# Fitting a nanobody to the toxin RelE

How does a binder cover a surface where oily side chains sit among acidic ones? Burying nonpolar groups is usually favorable, while stripping water from a charge carries a cost. This mostly helical site on RelE, an addiction module toxin from Coriobacteriales, presents both kinds of chemistry.

Target sequence: MHSCAVVYSPLALQDLDDIWDYIAVEQDNPAAAERIAEGILARIDLLSSFPESGTPLSSIYPLRSDYRFVVCGNYLAFYRFHQKVYIDRVLHRKRDYLQILLAK

Starting nanobody: EVQLVESGGGLVQAGGSLRLFCAASGFTLNNGRIAWLRQAPGKRREWVALIGHGDSTKYADSVKDRFTISRDNAKNTVSLQMNSLKPEDTAIYFCARVWGSRALLWGQGTQVTVSS

The two are predicted to dock like this:
Amino acid sequence: MHSCAVVYSPLALQDLDDIWDYIAVEQDNPAAAERIAEGILARIDLLSSFPESGTPLSSIYPLRSDYRFVVCGNYLAFYRFHQKVYIDRVLHRKRDYLQILLAK
Amino acid sequence: EVQLVESGGGLVQAGGSLRLFCAASGFTLNNGRIAWLRQAPGKRREWVALIGHGDSTKYADSVKDRFTISRDNAKNTVSLQMNSLKPEDTAIYFCARVWGSRALLWGQGTQVTVSS
Repeated sequence: MHSCAVVYSPLALQDLDDIWDYIAVEQDNPAAAERIAEGILARIDLLSSFPESGTPLSSIYPLRSDYRFVVCGNYLAFYRFHQKVYIDRVLHRKRDYLQILLAK
Repeated sequence: EVQLVESGGGLVQAGGSLRLFCAASGFTLNNGRIAWLRQAPGKRREWVALIGHGDSTKYADSVKDRFTISRDNAKNTVSLQMNSLKPEDTAIYFCARVWGSRALLWGQGTQVTVSS
């Protein structure tokens, strides 16, 4: 049994930067930013060993999709698994993430 | 695809200077923290320099006052100016995109060799 590579999309990298900037810079709370970032990364790291452990989006919504997601505190990490784990977006759970995902 | 590609490595005499470049493609460096690390033969990879939000910078003690990290967002690059080079600076130099405490993306490295 092998661990899978985890690869971040350009938009996922931007999502992560936006999360950091909001907490560390706009809210002036770098300690919280570090704690939240560590939590997000720790949950995503589990996908390297358990790539199918996330919830299939199609199990919740009537749509054709190979997206899965995992819950990272107040954020959802949306990914696909095709030999590697492709992190496509990391979005706040209260955002309209279906519109965001489908627009892409 | 997202990529980091290092360039500018080479052979230089002790006391000389080199400028390394880290070019990002597929994503914007604007908010990202970029680090330079190096690995000498038979040694562990060590942190060298970091540039973060607002172009804040941090340096390892061994390179402080000799190395300067800077960012050019118009070219989507980060550079490392290395002055007063010593033989112990000989290493493969890597740039990395950092988020939180982790490197999420690595370049392939560029060799720097400092001869006495």

Nothing here is measured in a laboratory: the structures and the effect of every mutation come from computer prediction. Residues are numbered sequentially along each chain, without an antibody scheme. Each mutant is made from and compared with the template, the best design so far, initially the starting nanobody.

## W99R

What happens when arginine replaces Trp99 in the binder's CDR3 loop?

Result: Predicted affinity is much lower. Trp99 lies against target Leu16, Ile19, Trp20, Ala37, Ile40 and Leu41 and hydrogen-bonds to the Leu16 backbone. The mutant cannot be placed reliably, probably because this nonpolar patch accommodates a charge poorly.

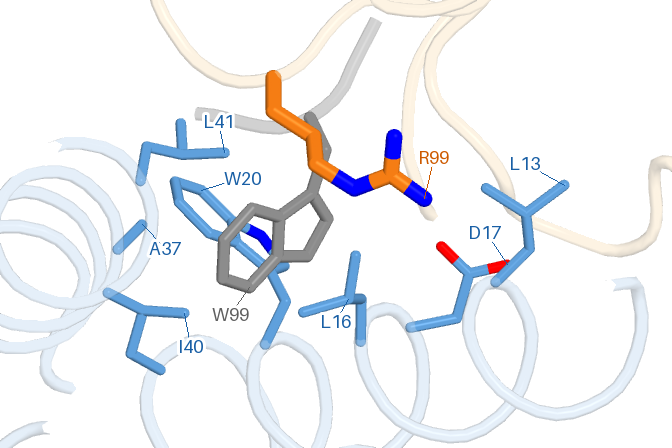
W99R is overlaid on the template's pose, with the old side chain gray, the new one orange and target residues, including Leu16, Trp20 and Leu41, blue. Dashes in these pictures mark polar contacts in a single prediction; the text goes by what most predictions agree on, which may be fewer bonds.

## S101R

Does arginine in place of CDR3 Ser101 make a difference?

Result: Predicted affinity is about the same. Ser101 has no stable partner, whereas Arg101 forms a salt bridge with target Glu34. The cost of desolvating both charges may cancel their attraction, and the template stays.

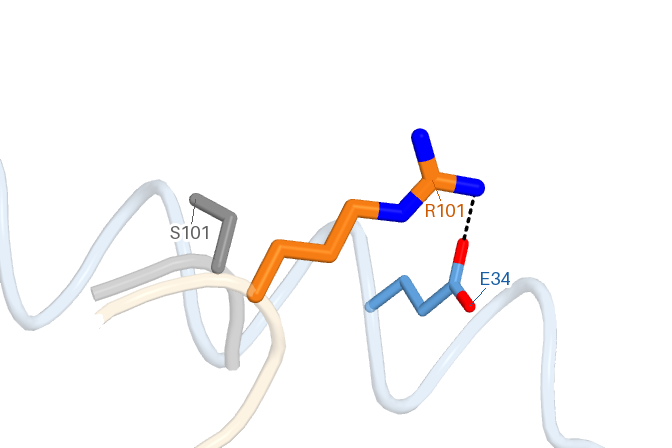
S101R is shown with target Glu34.

## N31H

How does histidine fare in place of Asn31 in CDR1?

Result: The mutant has lower predicted affinity. Asn31 makes no lasting contact, and His31 only grazes target Asp17 and Asp21, which does not explain the loss.

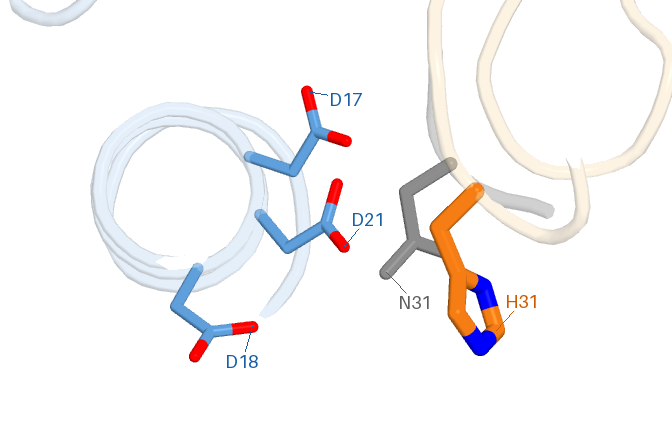
N31H is shown with target Asp17, Asp18 and Asp21.

## G32Y, W99L and G100D

What if CDR1 gains a tyrosine while CDR3 takes leucine and aspartate?

Result: Predicted affinity is far lower. In the template, Gly32 brushes target Asp17, Gly100 brushes target Trp20 and Ala37, and Trp99 covers the nonpolar patch. The mutant has no dependable pose. Replacing the glycines may crowd the interface, but no single mutation can be blamed.

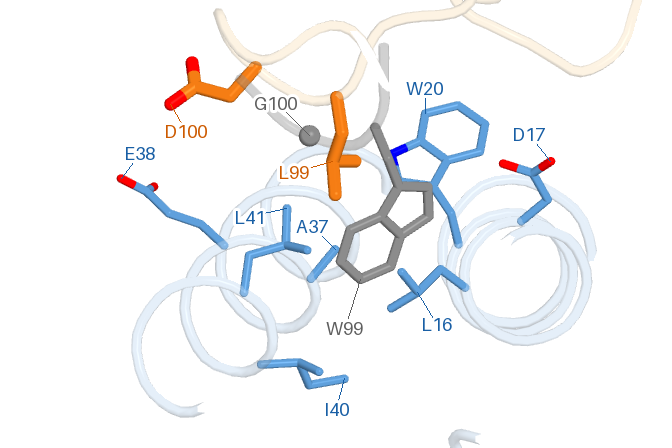
W99L and G100D appear with target residues including Trp20, Ala37 and Glu38.

## R33K, R97S and R102Q

What follows from replacing one arginine in CDR1 and two in CDR3?

Result: Together they lower predicted affinity. Lys33 scarcely reaches target Trp20, where Arg33 rested, and binder Trp99 loses its packing there too. Ser97 gives up the salt bridge to target Asp17, while Gln102 keeps target Leu41 but loses the bridge to Asp45. Any of these losses could contribute.

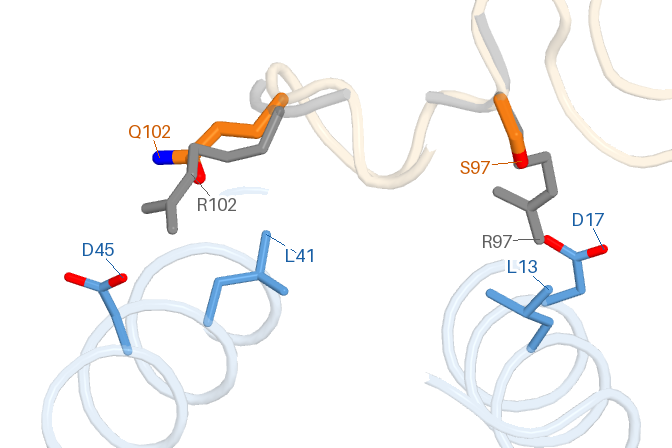
R97S and R102Q appear with target Leu13, Asp17, Leu41 and Asp45.

## F27L, R97N and G100D

How does leucine in CDR1 combine with asparagine and aspartate in CDR3?

Result: Much lower predicted affinity follows. The mutations remove the Phe27 ring from target Leu13, take away the charge paired with target Asp17, and add an acid near target Trp20 and Ala37. The mutant's placement is uncertain, and their effects cannot be separated.

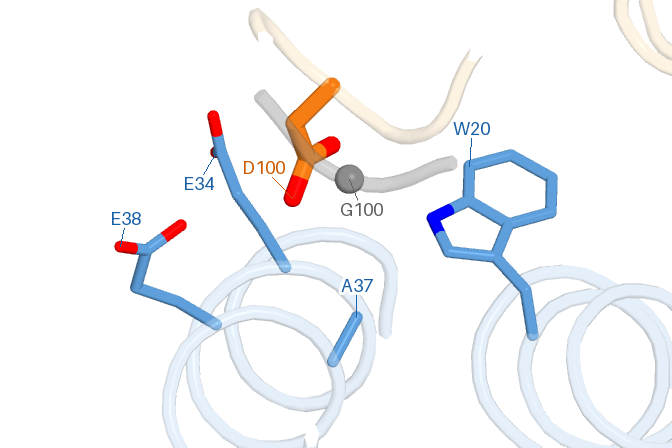
G100D is shown with target Trp20, Glu34, Ala37 and Glu38.

## R102Y

What does exchanging CDR3 Arg102 for tyrosine do?

Result: It lowers predicted affinity. Tyr102 still leans on target Leu41, but the salt bridge to Asp45 is gone. That pairing seems valuable, since new contacts from binder Arg97 to the target Leu13 backbone and binder Leu104 to target Leu41 do not compensate.

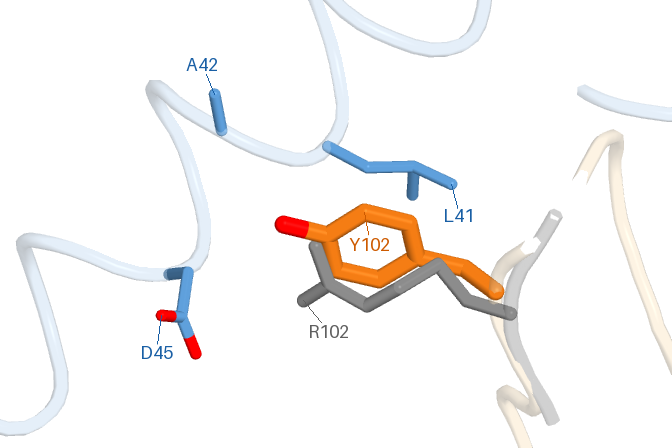
R102Y is shown with target Leu41, Ala42 and Asp45.

## F27I, N31K and R102H

What if isoleucine and lysine enter CDR1 while histidine enters CDR3?

Result: Predicted affinity is lower, and no trustworthy pose emerges. Histidine, mostly neutral, is unlikely to reproduce Arg102's bridge to target Asp45. However, losing Phe27's ring against target Leu13 or changing the unpartnered Asn31 may also matter.

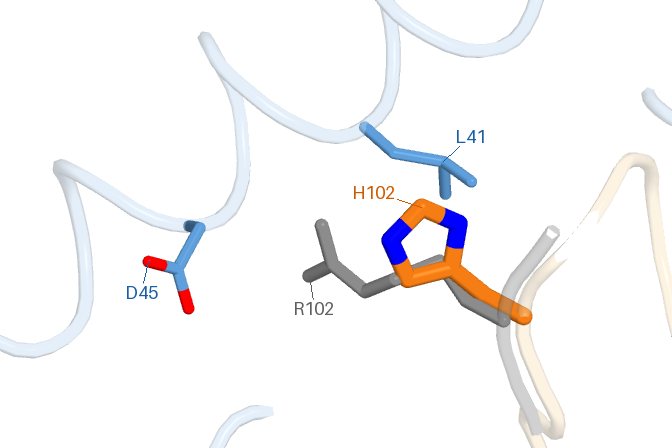
R102H is shown with target Leu41 and Asp45.

## G100I

How does CDR3 respond to isoleucine in place of Gly100?

Result: Predicted affinity comes out lower. Gly100 lightly touches target Trp20 and Ala37, while the mutant has no reliable placement. The loop may need glycine's small size or backbone freedom.

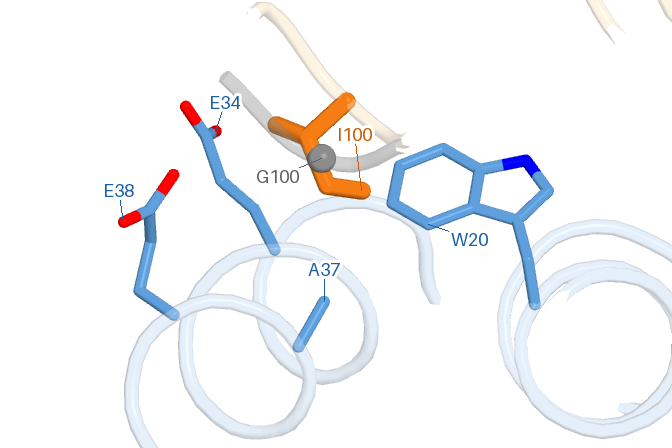
G100I appears with target Trp20, Glu34, Ala37 and Glu38.

## N31T

What does threonine do in place of CDR1 Asn31?

Result: It gives lower predicted affinity. Neither residue holds a contact with the target, so the interface offers no explanation. As histidine also fares poorly, asparagine may help shape the loop.

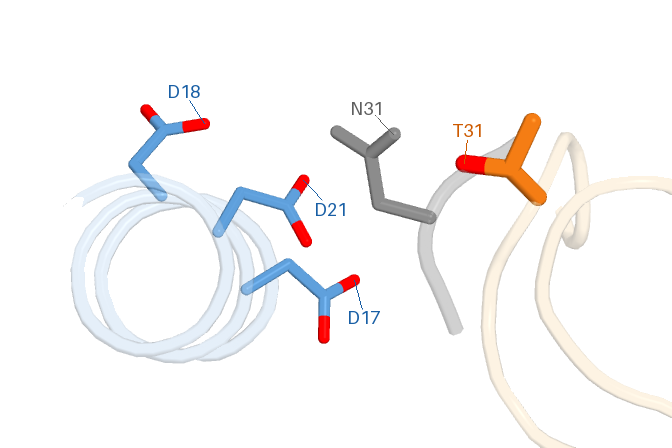
N31T appears with target Asp17, Asp18 and Asp21.

## F27E

What happens when CDR1 trades aromatic Phe27 for glutamate?

Result: Predicted affinity is essentially unchanged. The side chain shifts from target Leu13 to Pro10, while the binder's framework Glu1 meets target Val7 and forms a salt bridge with Lys84. These gains may offset the lost ring. The mutation is not kept.

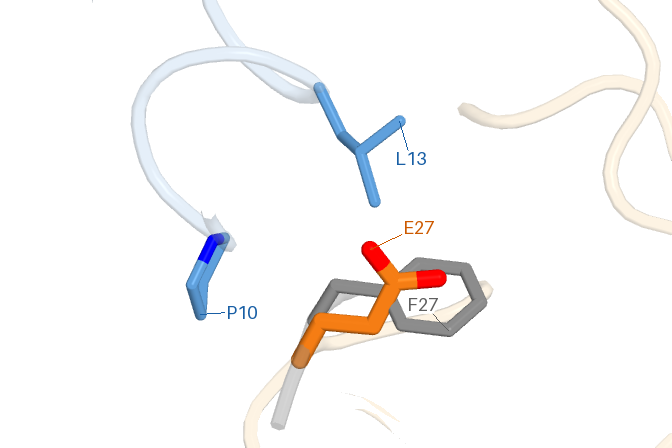
F27E is shown with target Pro10 and Leu13.

## W99E

How does an acid fare in place of CDR3 Trp99?

Result: This mutant's predicted affinity is lower. Of tryptophan's target partners, Glu99 retains only Leu41. Binder Arg33 gains a salt bridge to target Glu34, and binder His53 reaches target Trp20, apparently too little to repay the lost nonpolar contact.

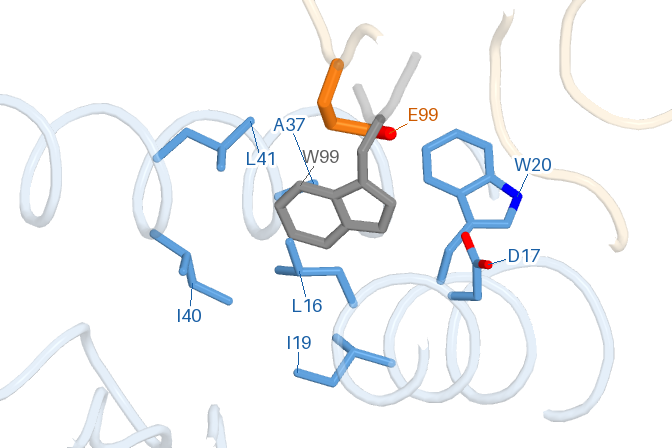
W99E appears with target residues including Leu16, Trp20 and Leu41.

## W99V

And what if small, nonpolar valine replaces Trp99?

Result: Predicted affinity holds about level. Val99 retains only target Leu16 and Leu41, but binder Ser101 gains hydrogen bonds to target Glu34, and binder Leu104 replaces Phe27 against target Leu13. This rearrangement may compensate for the smaller side chain. The starting nanobody remains the template.

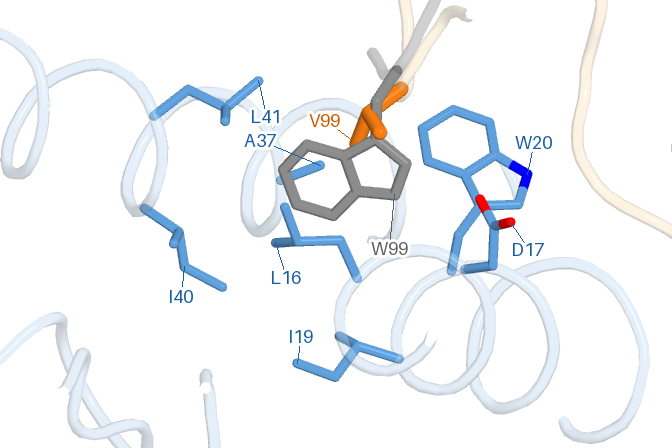
W99V appears with target residues including Leu16, Ile40 and Leu41.

## R97W

What comes of replacing CDR3 Arg97 with tryptophan?

Result: Predicted affinity is higher. The salt bridge to target Asp17 gives way to packing against Leu13, and binder Leu104 picks up target Leu41. Covering these leucines appears to be worth more than the charge pair. This mutant becomes the template.

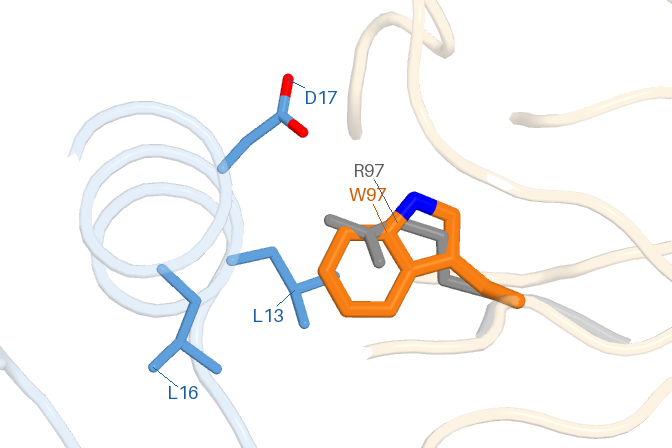
R97W is shown with target Leu13, Leu16 and Asp17.

## W99F

With Trp97 in place, how does phenylalanine compare with Trp99 in CDR3?

Result: It yields higher predicted affinity. Phe99 loses target Ile19 and the backbone hydrogen bond but keeps Leu16, Trp20, Ala37, Ile40 and Leu41. His53 in CDR2 gains packing and a hydrogen bond with target Asp21. The smaller ring may let the binder settle better while still covering the patch. W99F joins R97W in the template.

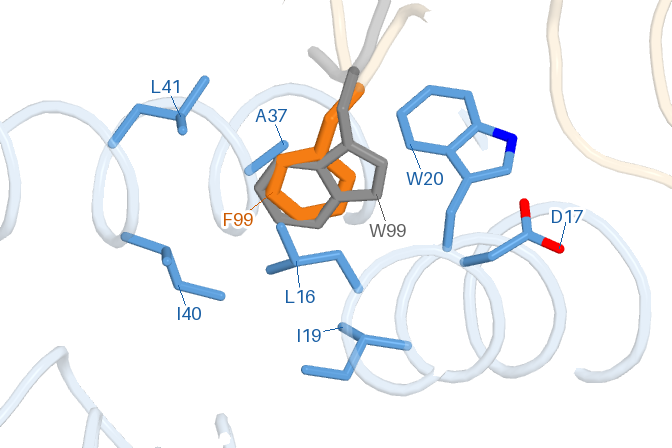
W99F appears with target residues including Leu16, Trp20, Ile40 and Leu41.

## G26L, N30G and L104I

What if CDR1 gains leucine and glycine while CDR3 Leu104 becomes isoleucine?

Result: The combination has higher predicted affinity. Ile104 keeps target Tyr8 and Leu41 and adds Leu13, which binder Val2 releases. Leu26, like the glycine before it, only skims target Pro10, and Gly30 loses asparagine's hydrogen bond to target Gln14. Binder Glu1 gains contact with target Val7 and a salt bridge to Lys84. Isoleucine's branching may suit this surface, but its contribution is not isolated. All three mutations are kept.

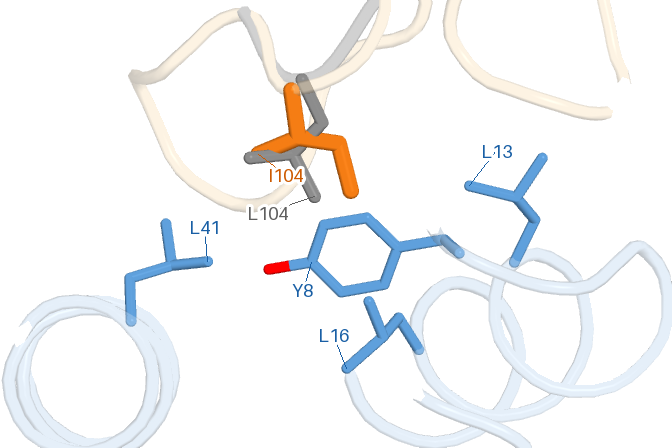
L104I is shown with target Tyr8, Leu13, Leu16 and Leu41.

## G26L, N30G, R97W, W99F and L104I together

The best design carries these five mutations. Its predicted affinity is much higher than the starting nanobody's, and its interface is modelled with confidence.

Final sequence: EVQLVESGGGLVQAGGSLRLFCAASLFTLGNGRIAWLRQAPGKRREWVALIGHGDSTKYADSVKDRFTISRDNAKNTVSLQMNSLKPEDTAIYFCAWVFGSRAILWGQGTQVTVSS

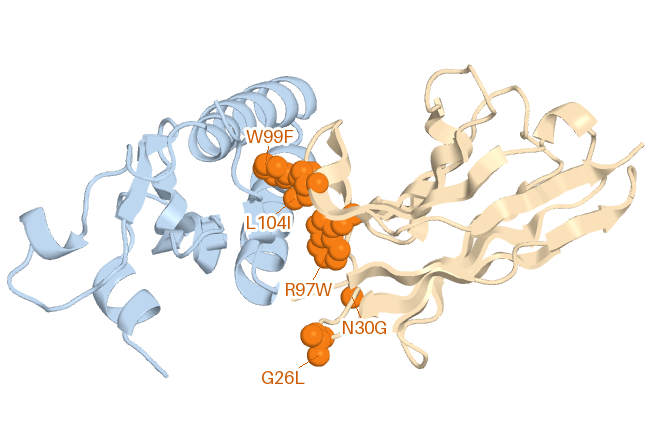
The whole final complex shows the target in pale blue, the binder in pale orange and the mutated side chains as orange spheres.

## What does this target want from a binder?

The predictions favor a nonpolar CDR3 core: tryptophan at 97 against target Leu13, and phenylalanine at 99 against target Leu16, Trp20, Ala37, Ile40 and Leu41. An aliphatic residue at binder position 104 extends that core to target Tyr8. They also favor arginine at 102, which both covers target Leu41 and pairs with Asp45. Salt bridges are not equally useful, however: adding one from binder position 101 brings no predicted gain, and the one from 97 can be traded for aromatic packing.

On the binder, the predictions argue against either charge at 99, a bulky replacement for Gly100, giving up Arg102, and exchanging Asn31 for histidine or threonine, even though Asn31 has no steady partner on the target.